# Reshaping a minibinder against a LysM repeat protein

A loop proline on the target, a LysM repeat protein from Saccharopolyspora, sits among side chains from two helices of an 86-residue minibinder. Nothing here is measured: every structure and every effect on binding is a prediction.

Target sequence: MTTAPTNECNTYVVQEGDTLSEIGEWFHVPWQELQRINHIQNPDLIHPGDRLLLSEDHNVCMVYQVQQGDTLTKICRDHGLNDKDDPGKLARYNHMLDPSVDQLADKLCIPQEQPPAAT

Starting binder: SLASLLARLEILARNHEVLKPRARSAELKEAARRFERDLQSLIRRVRDARSASPAQMDRWEREYADLKREFFILLAEVRDENIENQ

This is the structural model for those sequences.
Amino acid sequence: MTTAPTNECNTYVVQEGDTLSEIGEWFHVPWQELQRINHIQNPDLIHPGDRLLLSEDHNVCMVYQVQQGDTLTKICRDHGLNDKDDPGKLARYNHMLDPSVDQLADKLCIPQEQPPAAT
Amino acid sequence: SLASLLARLEILARNHEVLKPRARSAELKEAARRFERDLQSLIRRVRDARSASPAQMDRWEREYADLKREFFILLAEVRDENIENQ
Repeated sequence: MTTAPTNECNTYVVQEGDTLSEIGEWFHVPWQELQRINHIQNPDLIHPGDRLLLSEDHNVCMVYQVQQGDTLTKICRDHGLNDKDDPGKLARYNHMLDPSVDQLADKLCIPQEQPPAAT
Repeated sequence: SLASLLARLEILARNHEVLKPRARSAELKEAARRFERDLQSLIRRVRDARSASPAQMDRWEREYADLKREFFILLAEVRDENIENQ
């Protein structure tokens, strides 16, 4: 096992109410791949606190440095996350569900678009 | 299953209780009240059921998915309002 540096956004810690399908949809990784990578016997048996590796061979997210004046909506718009619930999902998948904390984290993991098919 | 659906609904209700007092504008307060009404209605129906047909489960799972989507919309609007008011 190596200790080589990895992108800090290549793991995700499971939260209450998550399903493998929902996690995969947000990070653009098929849930079957998440199951395989993480050796999950039963995909219905993920638990809060489980640490999931999102990919074996590439970074599925960029690490975004939050700028002064950023909002979740603006960050999503600037990164092509255009669904109406995407700003809330960004908060969820960056562990920022508590609205009483008014500030965004210093860094956010933003899922990258799936690579285009080879032409 | 009914038990899994009810557990997920109760998690959503818990998250909404944290969110609700942070909605400050009249528009967001109204959205929060509407969401809470719809969520509690579904919770009552699921809690009162002893069993559900597959068709009924599918309808309730769709209602849950719609409520979850609305929650995320509301969450972001509340957080962005609070950021803008700083």

That proline, target Pro99, meets binder Val18, Leu19 and Arg22 on helix 1 and Leu75 on helix 3. Helix 3 also runs across target Asp85, Pro87 and Gly88 to reach target Thr71, Leu72 and Thr73. Each variant is made from, and compared with, the best design so far, called the template.

## 1. R22K+K68F+L75D

With R22K+K68F+L75D in place, the target is predicted to be engaged far worse than by the template. No reliable binding mode emerges. Binder Lys68 can no longer pair with target Glu22, and a charge replaces the leucine against target Pro99. Either could be costly, but the changes are not separated.

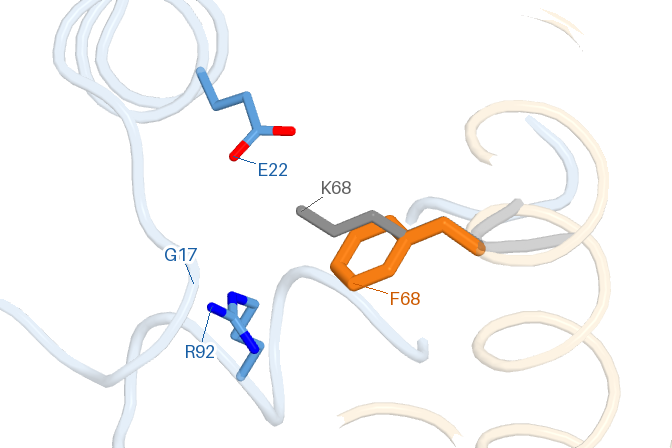
K68F on the template's pose near target Glu22 and Arg92, with the old side chain gray, the new one orange and target residues blue. The close-ups each come from a single predicted structure, whose polar contacts are dashed; some don't hold up in repeat predictions, and the text doesn't count them.

## 2. D80P

The D80P substitution sharply reduces predicted affinity, leaving the binder's placement uncertain. Binder Asp80, on helix 3, hydrogen-bonds to the backbone of target Leu72 and Thr73 and to that threonine's side chain. Proline cannot supply these bonds and may also distort the helix.

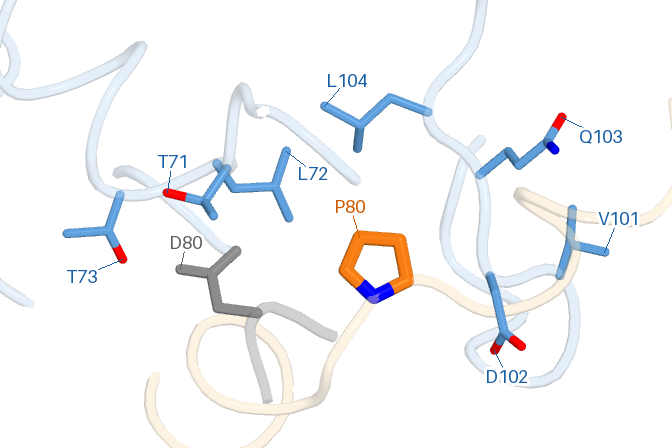
D80P overlaid on the template's pose beside target Thr71, Leu72 and Thr73.

## 3. A76P

If A76P is introduced, binding is expected to weaken. The proline keeps alanine's contact with target Pro87 and adds target Gly88, but one turn along, binder Asp80 loses its hydrogen bonds to the target backbone. Proline probably disturbs the helix that positions it.

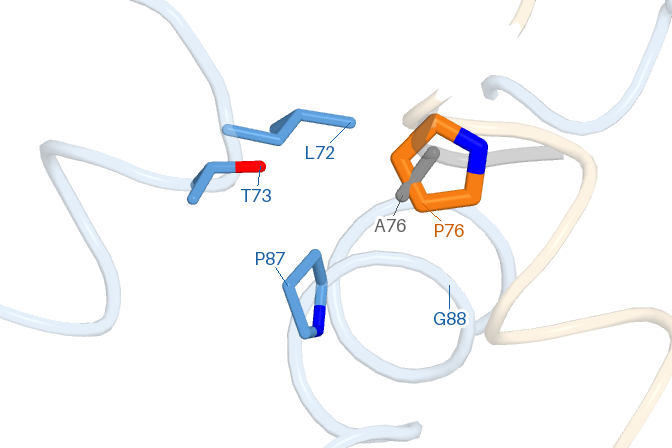
A76P beside target Pro87 and Gly88.

## 4. I11K+I73K+A76Y

It would seem that I11K+I73K+A76Y leaves predicted affinity far lower. Without a dependable complex, only the old contacts offer clues. Tyrosine may not fit where binder Ala76 meets target Pro87, and binder Lys73 would bring a like charge toward target Lys84.

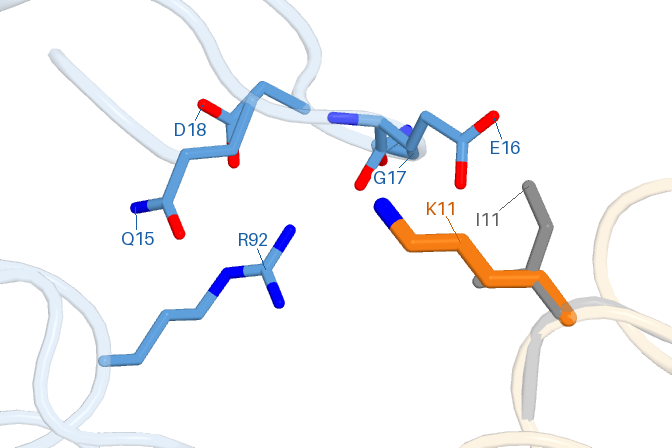
I11K overlaid on the template's pose near target Glu16.

## 5. V18K

A change is made to the binder: V18K. Predicted binding stays about the same. Lysine touches target Pro99 as valine does, presumably through its hydrocarbon stem. The starting design remains the template.

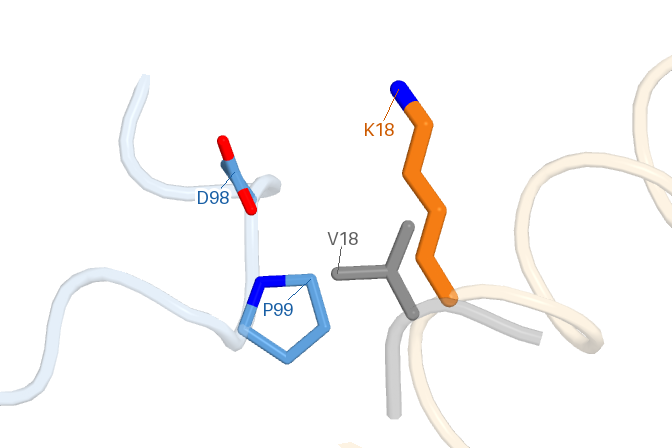
V18K beside target Asp98 and Pro99.

## 6. N15R+Y64H+E84L

With N15R+Y64H+E84L in place, the modelled binder engages the target better, and it becomes the template. Binder Arg15 reaches target Pro99, whereas asparagine has no stable partner. Binder Leu84 keeps the contact with target Thr71, and binder His64 stays off the interface. Elsewhere, hydrogen bonds form to target Ser100 and Asp102, while the salt bridge to target Glu22 lapses. No single change can take the credit.

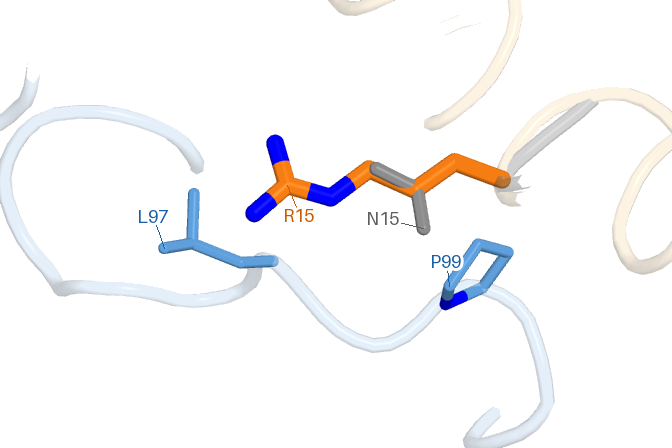
N15R near target Leu97 and Pro99, with the old binder overlaid on the new pose.

## 7. D38S

The D38S substitution reduces computed affinity. Neither side chain at this helix 2 position makes lasting contact with the target, and salt bridges are actually gained elsewhere, so the contacts do not explain the decline.

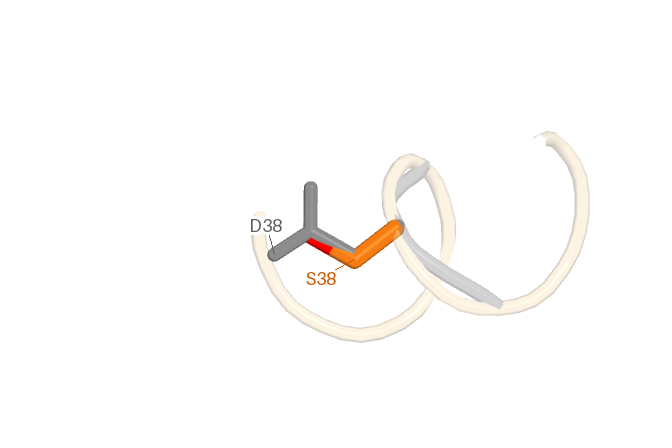
D38S with the old binder overlaid on the new pose and no target residue nearby.

## 8. R8N+V18L+A76K

If R8N+V18L+A76K is introduced, binding is expected to weaken greatly. The binder finds no convincing position. Removing its Arg8 sacrifices a salt bridge to target Glu16, while lysine may crowd target Pro87. As in variant 4, enlarging binder Ala76 is a suspect, though never the only one.

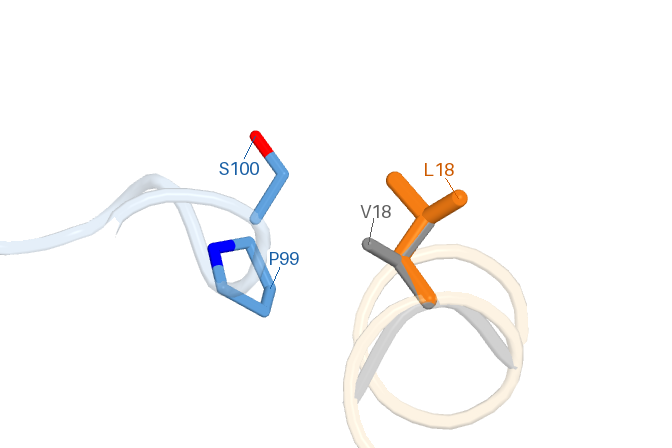
V18L overlaid on the template's pose beside target Pro99 and Ser100.

## 9. E10R+R22A+F72Y

It would seem that E10R+R22A+F72Y leaves predicted affinity higher, and all three changes carry forward. Binder Tyr72 keeps a ring against target Gly88 and Arg92 and adds a hydrogen bond to that arginine. Binder Ala22 trades contacts with target Ser100 and Asp102 for packing against target Pro99.

Binder Arg10 has no steady partner, though its charge may suit the acidic patch facing helix 1. There, binder Arg14 and Arg15 now engage target Glu16, and binder Lys68 again pairs with target Glu22.

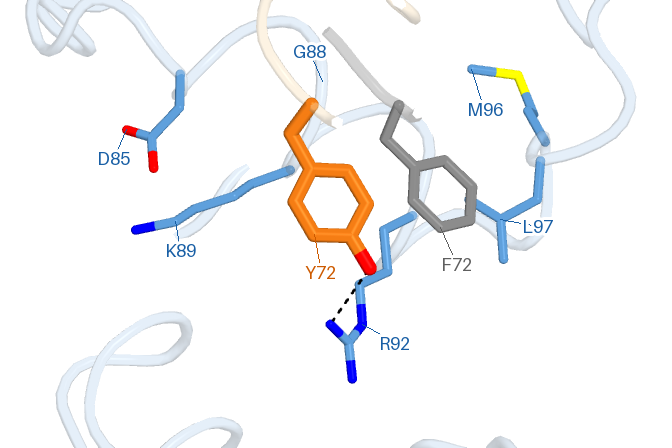
F72Y beside target Gly88 and Arg92.

## 10. R15Q+A22R+Y72F

The binder is changed by R15Q+A22R+Y72F, and the predicted outcome is a decline. Binder Gln15 loses arginine's hydrogen bond to the backbone of target Glu16, and binder Phe72 lacks the hydroxyl for target Arg92. The restored binder Arg22 bonds to the backbone of target Pro99, apparently without making up the difference.

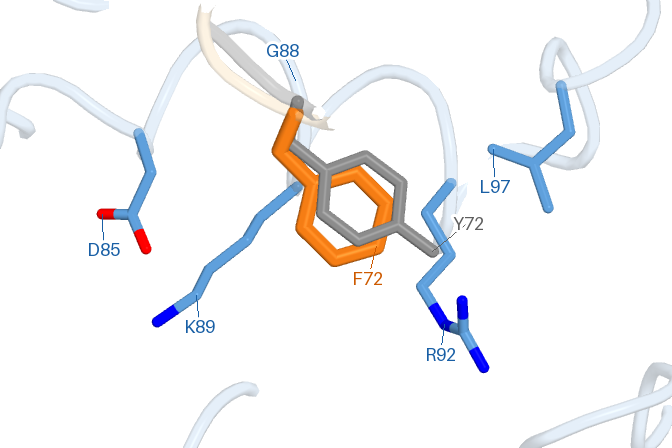
Y72F beside target Gly88 and Arg92.

## 11. R79I

With R79I in place, the target is predicted to be engaged better, giving a new template. On helix 3, arginine's hydrogen bonds to the backbone of target Met96, Val101 and Gln103 give way to isoleucine nestled against target Leu72, Met96 and Pro99. These neighbors are nonpolar, so the lost bonds may not have repaid the cost of stripping water from a charged group.

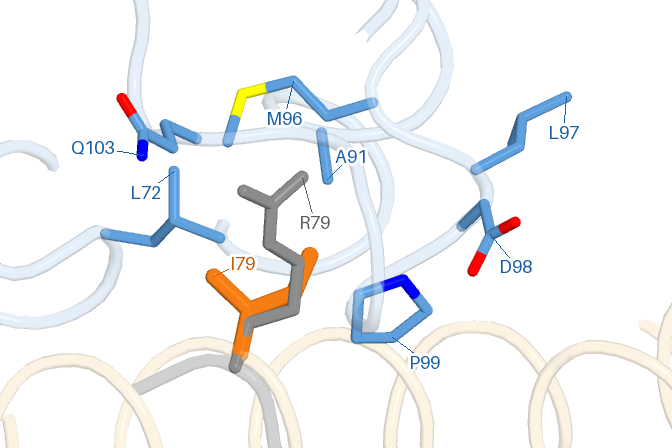
R79I among target Leu72, Met96 and Pro99.

## 12. I11Y+P54D+I73F

The I11Y+P54D+I73F combination reduces modelled affinity. Binder Tyr11 still meets target Glu16, and binder Asp54 lies outside the interface. Binder Phe73, however, only grazes target Lys84 and leaves target Asp85, which also loses its salt bridge to binder Arg69. A poorer fit around that aspartate is a plausible cause.

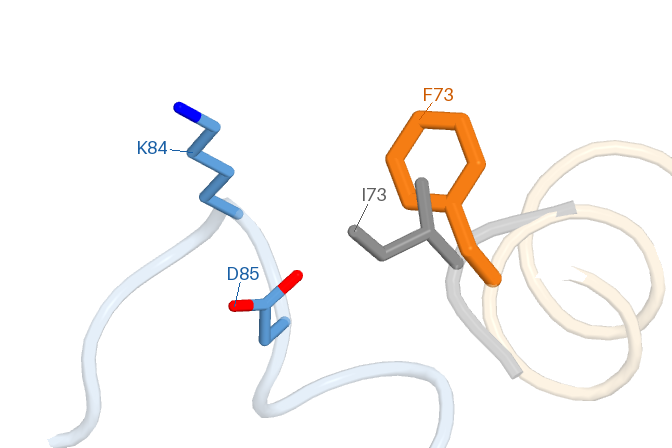
I73F near target Lys84 and Asp85.

## 13. I73N

If I73N is introduced, binding is expected to stay about the same. Packing against target Lys84 and Asp85 is exchanged for a hydrogen bond to the aspartate, seemingly an even trade on this polar surface. The template keeps isoleucine.

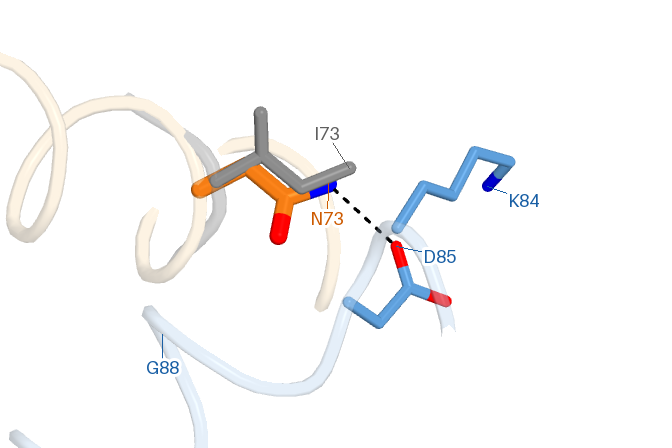
I73N near target Lys84 and Asp85.

## 14. I11V+K68R+R69E

It would seem that I11V+K68R+R69E leaves computed affinity lower. Binder Val11 and Arg68 preserve their predecessors' contacts. The charge reversal at binder position 69 is the likeliest cause, since it turns a salt bridge with target Asp85 into a meeting of negative charges.

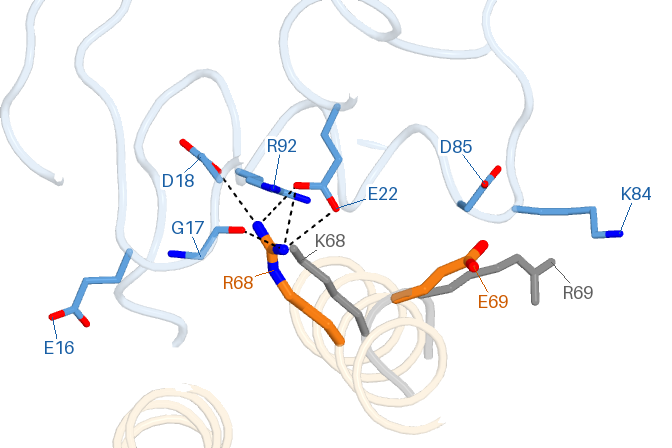
K68R and R69E near target Glu22, Asp85 and Arg92.

## 15. I79W

A change is made to the binder: I79W. Predicted binding is essentially unchanged, and isoleucine stays. Tryptophan keeps the same neighbors, extends to target Asp102, Gln103 and Leu104, and bonds to the backbone of target Met96. The site has room for a large ring, but the contacts do not reveal why the wider reach brings no gain.

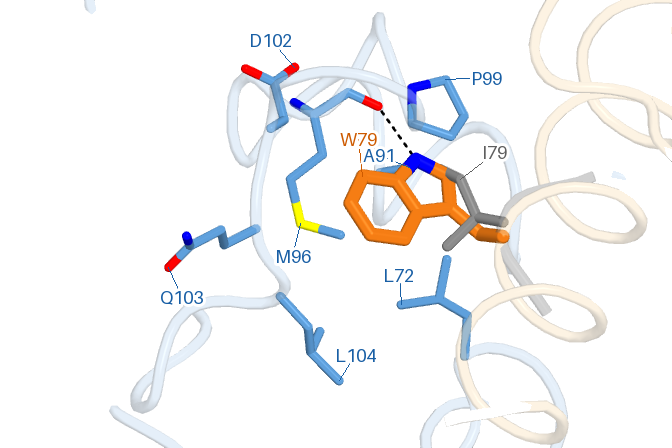
I79W among target Leu72, Met96, Pro99 and Leu104.

## 16. L19K

With L19K in place, the target is predicted to be engaged worse than by the template. Lysine still touches target Pro99, but binder Val78 loses that proline and binder Ile83 loses target Thr71. Although other contacts appear, leucine probably supports the nonpolar cluster around the proline better.

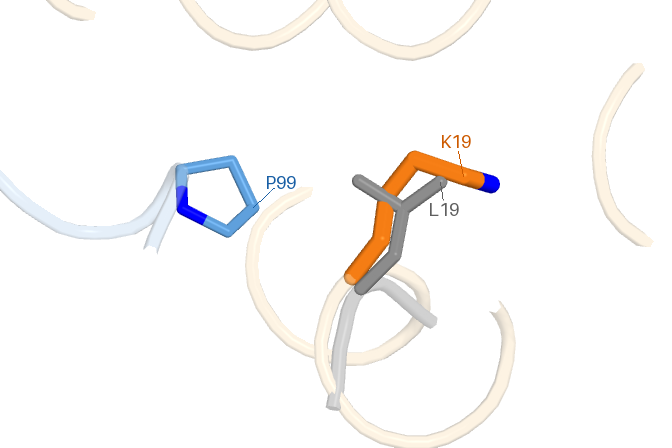
L19K beside target Pro99.

## 17. A22L+Y72H+I73Q

The A22L+Y72H+I73Q combination greatly reduces predicted affinity. The binder shifts: its Leu22 meets target Leu97 instead of the proline, its Leu19 also leaves target Pro99, and its Gln73 merely brushes target Lys84. Binder His72 hydrogen-bonds to target Arg92, so that bond alone seems insufficient to hold the arrangement.

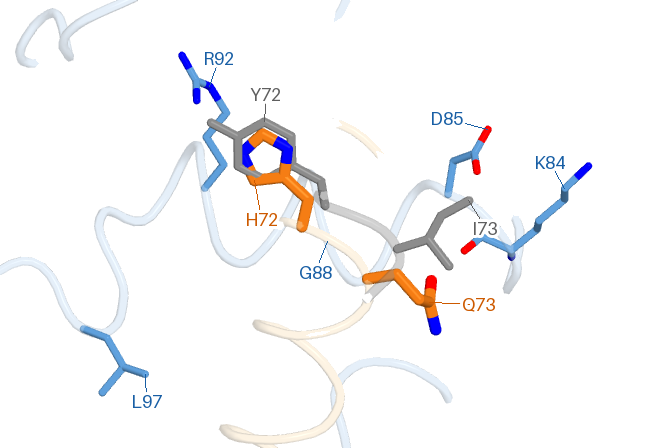
Y72H and I73Q near target Lys84, Gly88 and Arg92.

## 18. I11V+V18E+A22R

If I11V+V18E+A22R is introduced, binding is expected to weaken. Binder Val11 keeps target Glu16, and binder Arg22 touches target Pro99 and Ser100. Binder Glu18 gives up valine's contact with target Asp98, perhaps through repulsion. Binder Ile79 also slips off the proline, and the salt bridge to target Asp85 disappears.

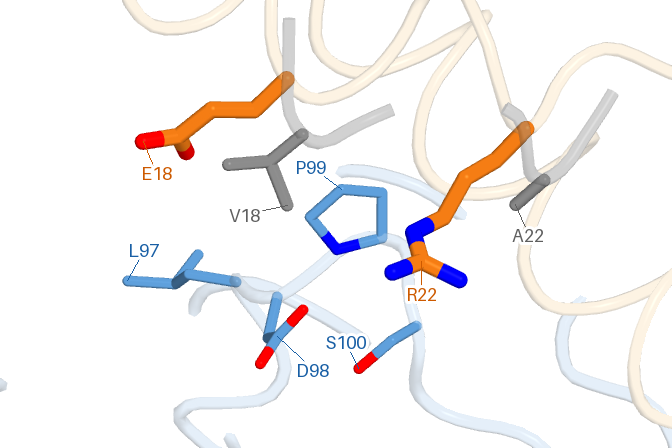
A22R and V18E near target Asp98, Pro99 and Ser100.

## 19. K68R+R69E+I83K

It would seem that K68R+R69E+I83K leaves predicted affinity lower. Binder Lys83 swaps contact with target Thr71 for a salt bridge to target Asp102, while binder Arg68 keeps target Glu22 but loses the backbone bond to target Gly17. As in variant 14, binder Glu69 confronts target Asp85. Repulsion fits both results, although both variants also carry K68R.

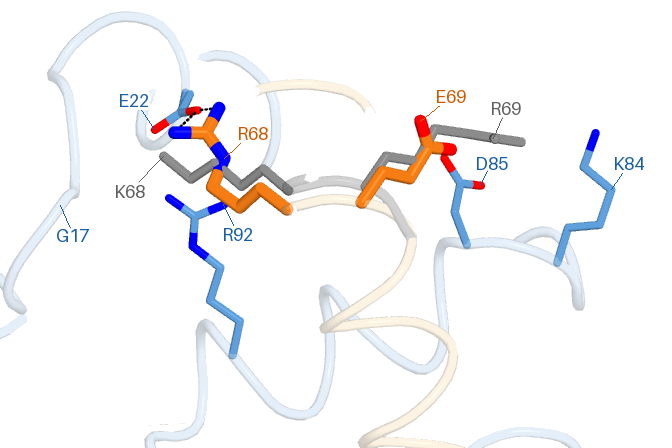
K68R and R69E near target Gly17, Glu22 and Asp85.

## What this target wants from a binder

The best design is variant 11, which carries E10R+N15R+R22A+Y64H+F72Y+R79I+E84L. It is predicted to bind far better than the start, with a confidently modelled interface.

Final binder: SLASLLARLRILARRHEVLKPAARSAELKEAARRFERDLQSLIRRVRDARSASPAQMDRWEREHADLKREFYILLAEVIDENILNQ

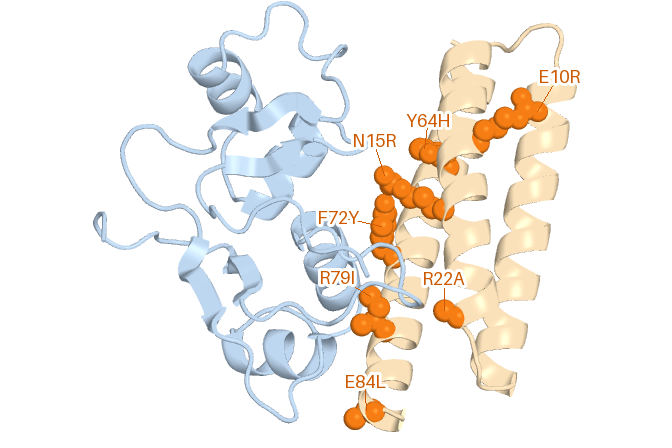
The final complex, with the target pale blue, the binder pale orange and side chains that differ from the start as orange spheres.

On binder helix 3, the predictions favor Asp80 for hydrogen bonding to target Leu72 and Thr73, and a small alanine at position 76 against target Pro87. Binder position 79 prefers a hydrophobic side chain, the only gain traced to a single change; isoleucine and tryptophan serve about equally. Tyrosine at binder position 72 accompanies the better designs, lying over target Gly88 and Arg92, though its hydrogen bond does not persist. Positive charges at binder positions 68 and 69 complement target Glu22 and Asp85, while binder position 73 accepts isoleucine or asparagine.

On binder helix 1, the predictions favor Leu19 against target Pro99. With less certainty, because they arrive in a group of changes, they also favor binder Ala22 beside that proline and binder Arg15 near target Glu16.

They argue against proline at binder positions 76 and 80, lysine at 19 and, for unclear reasons, serine at 38. The combined variants also suggest avoiding bulk at binder position 76 and acidic side chains at 18, 69 and 75.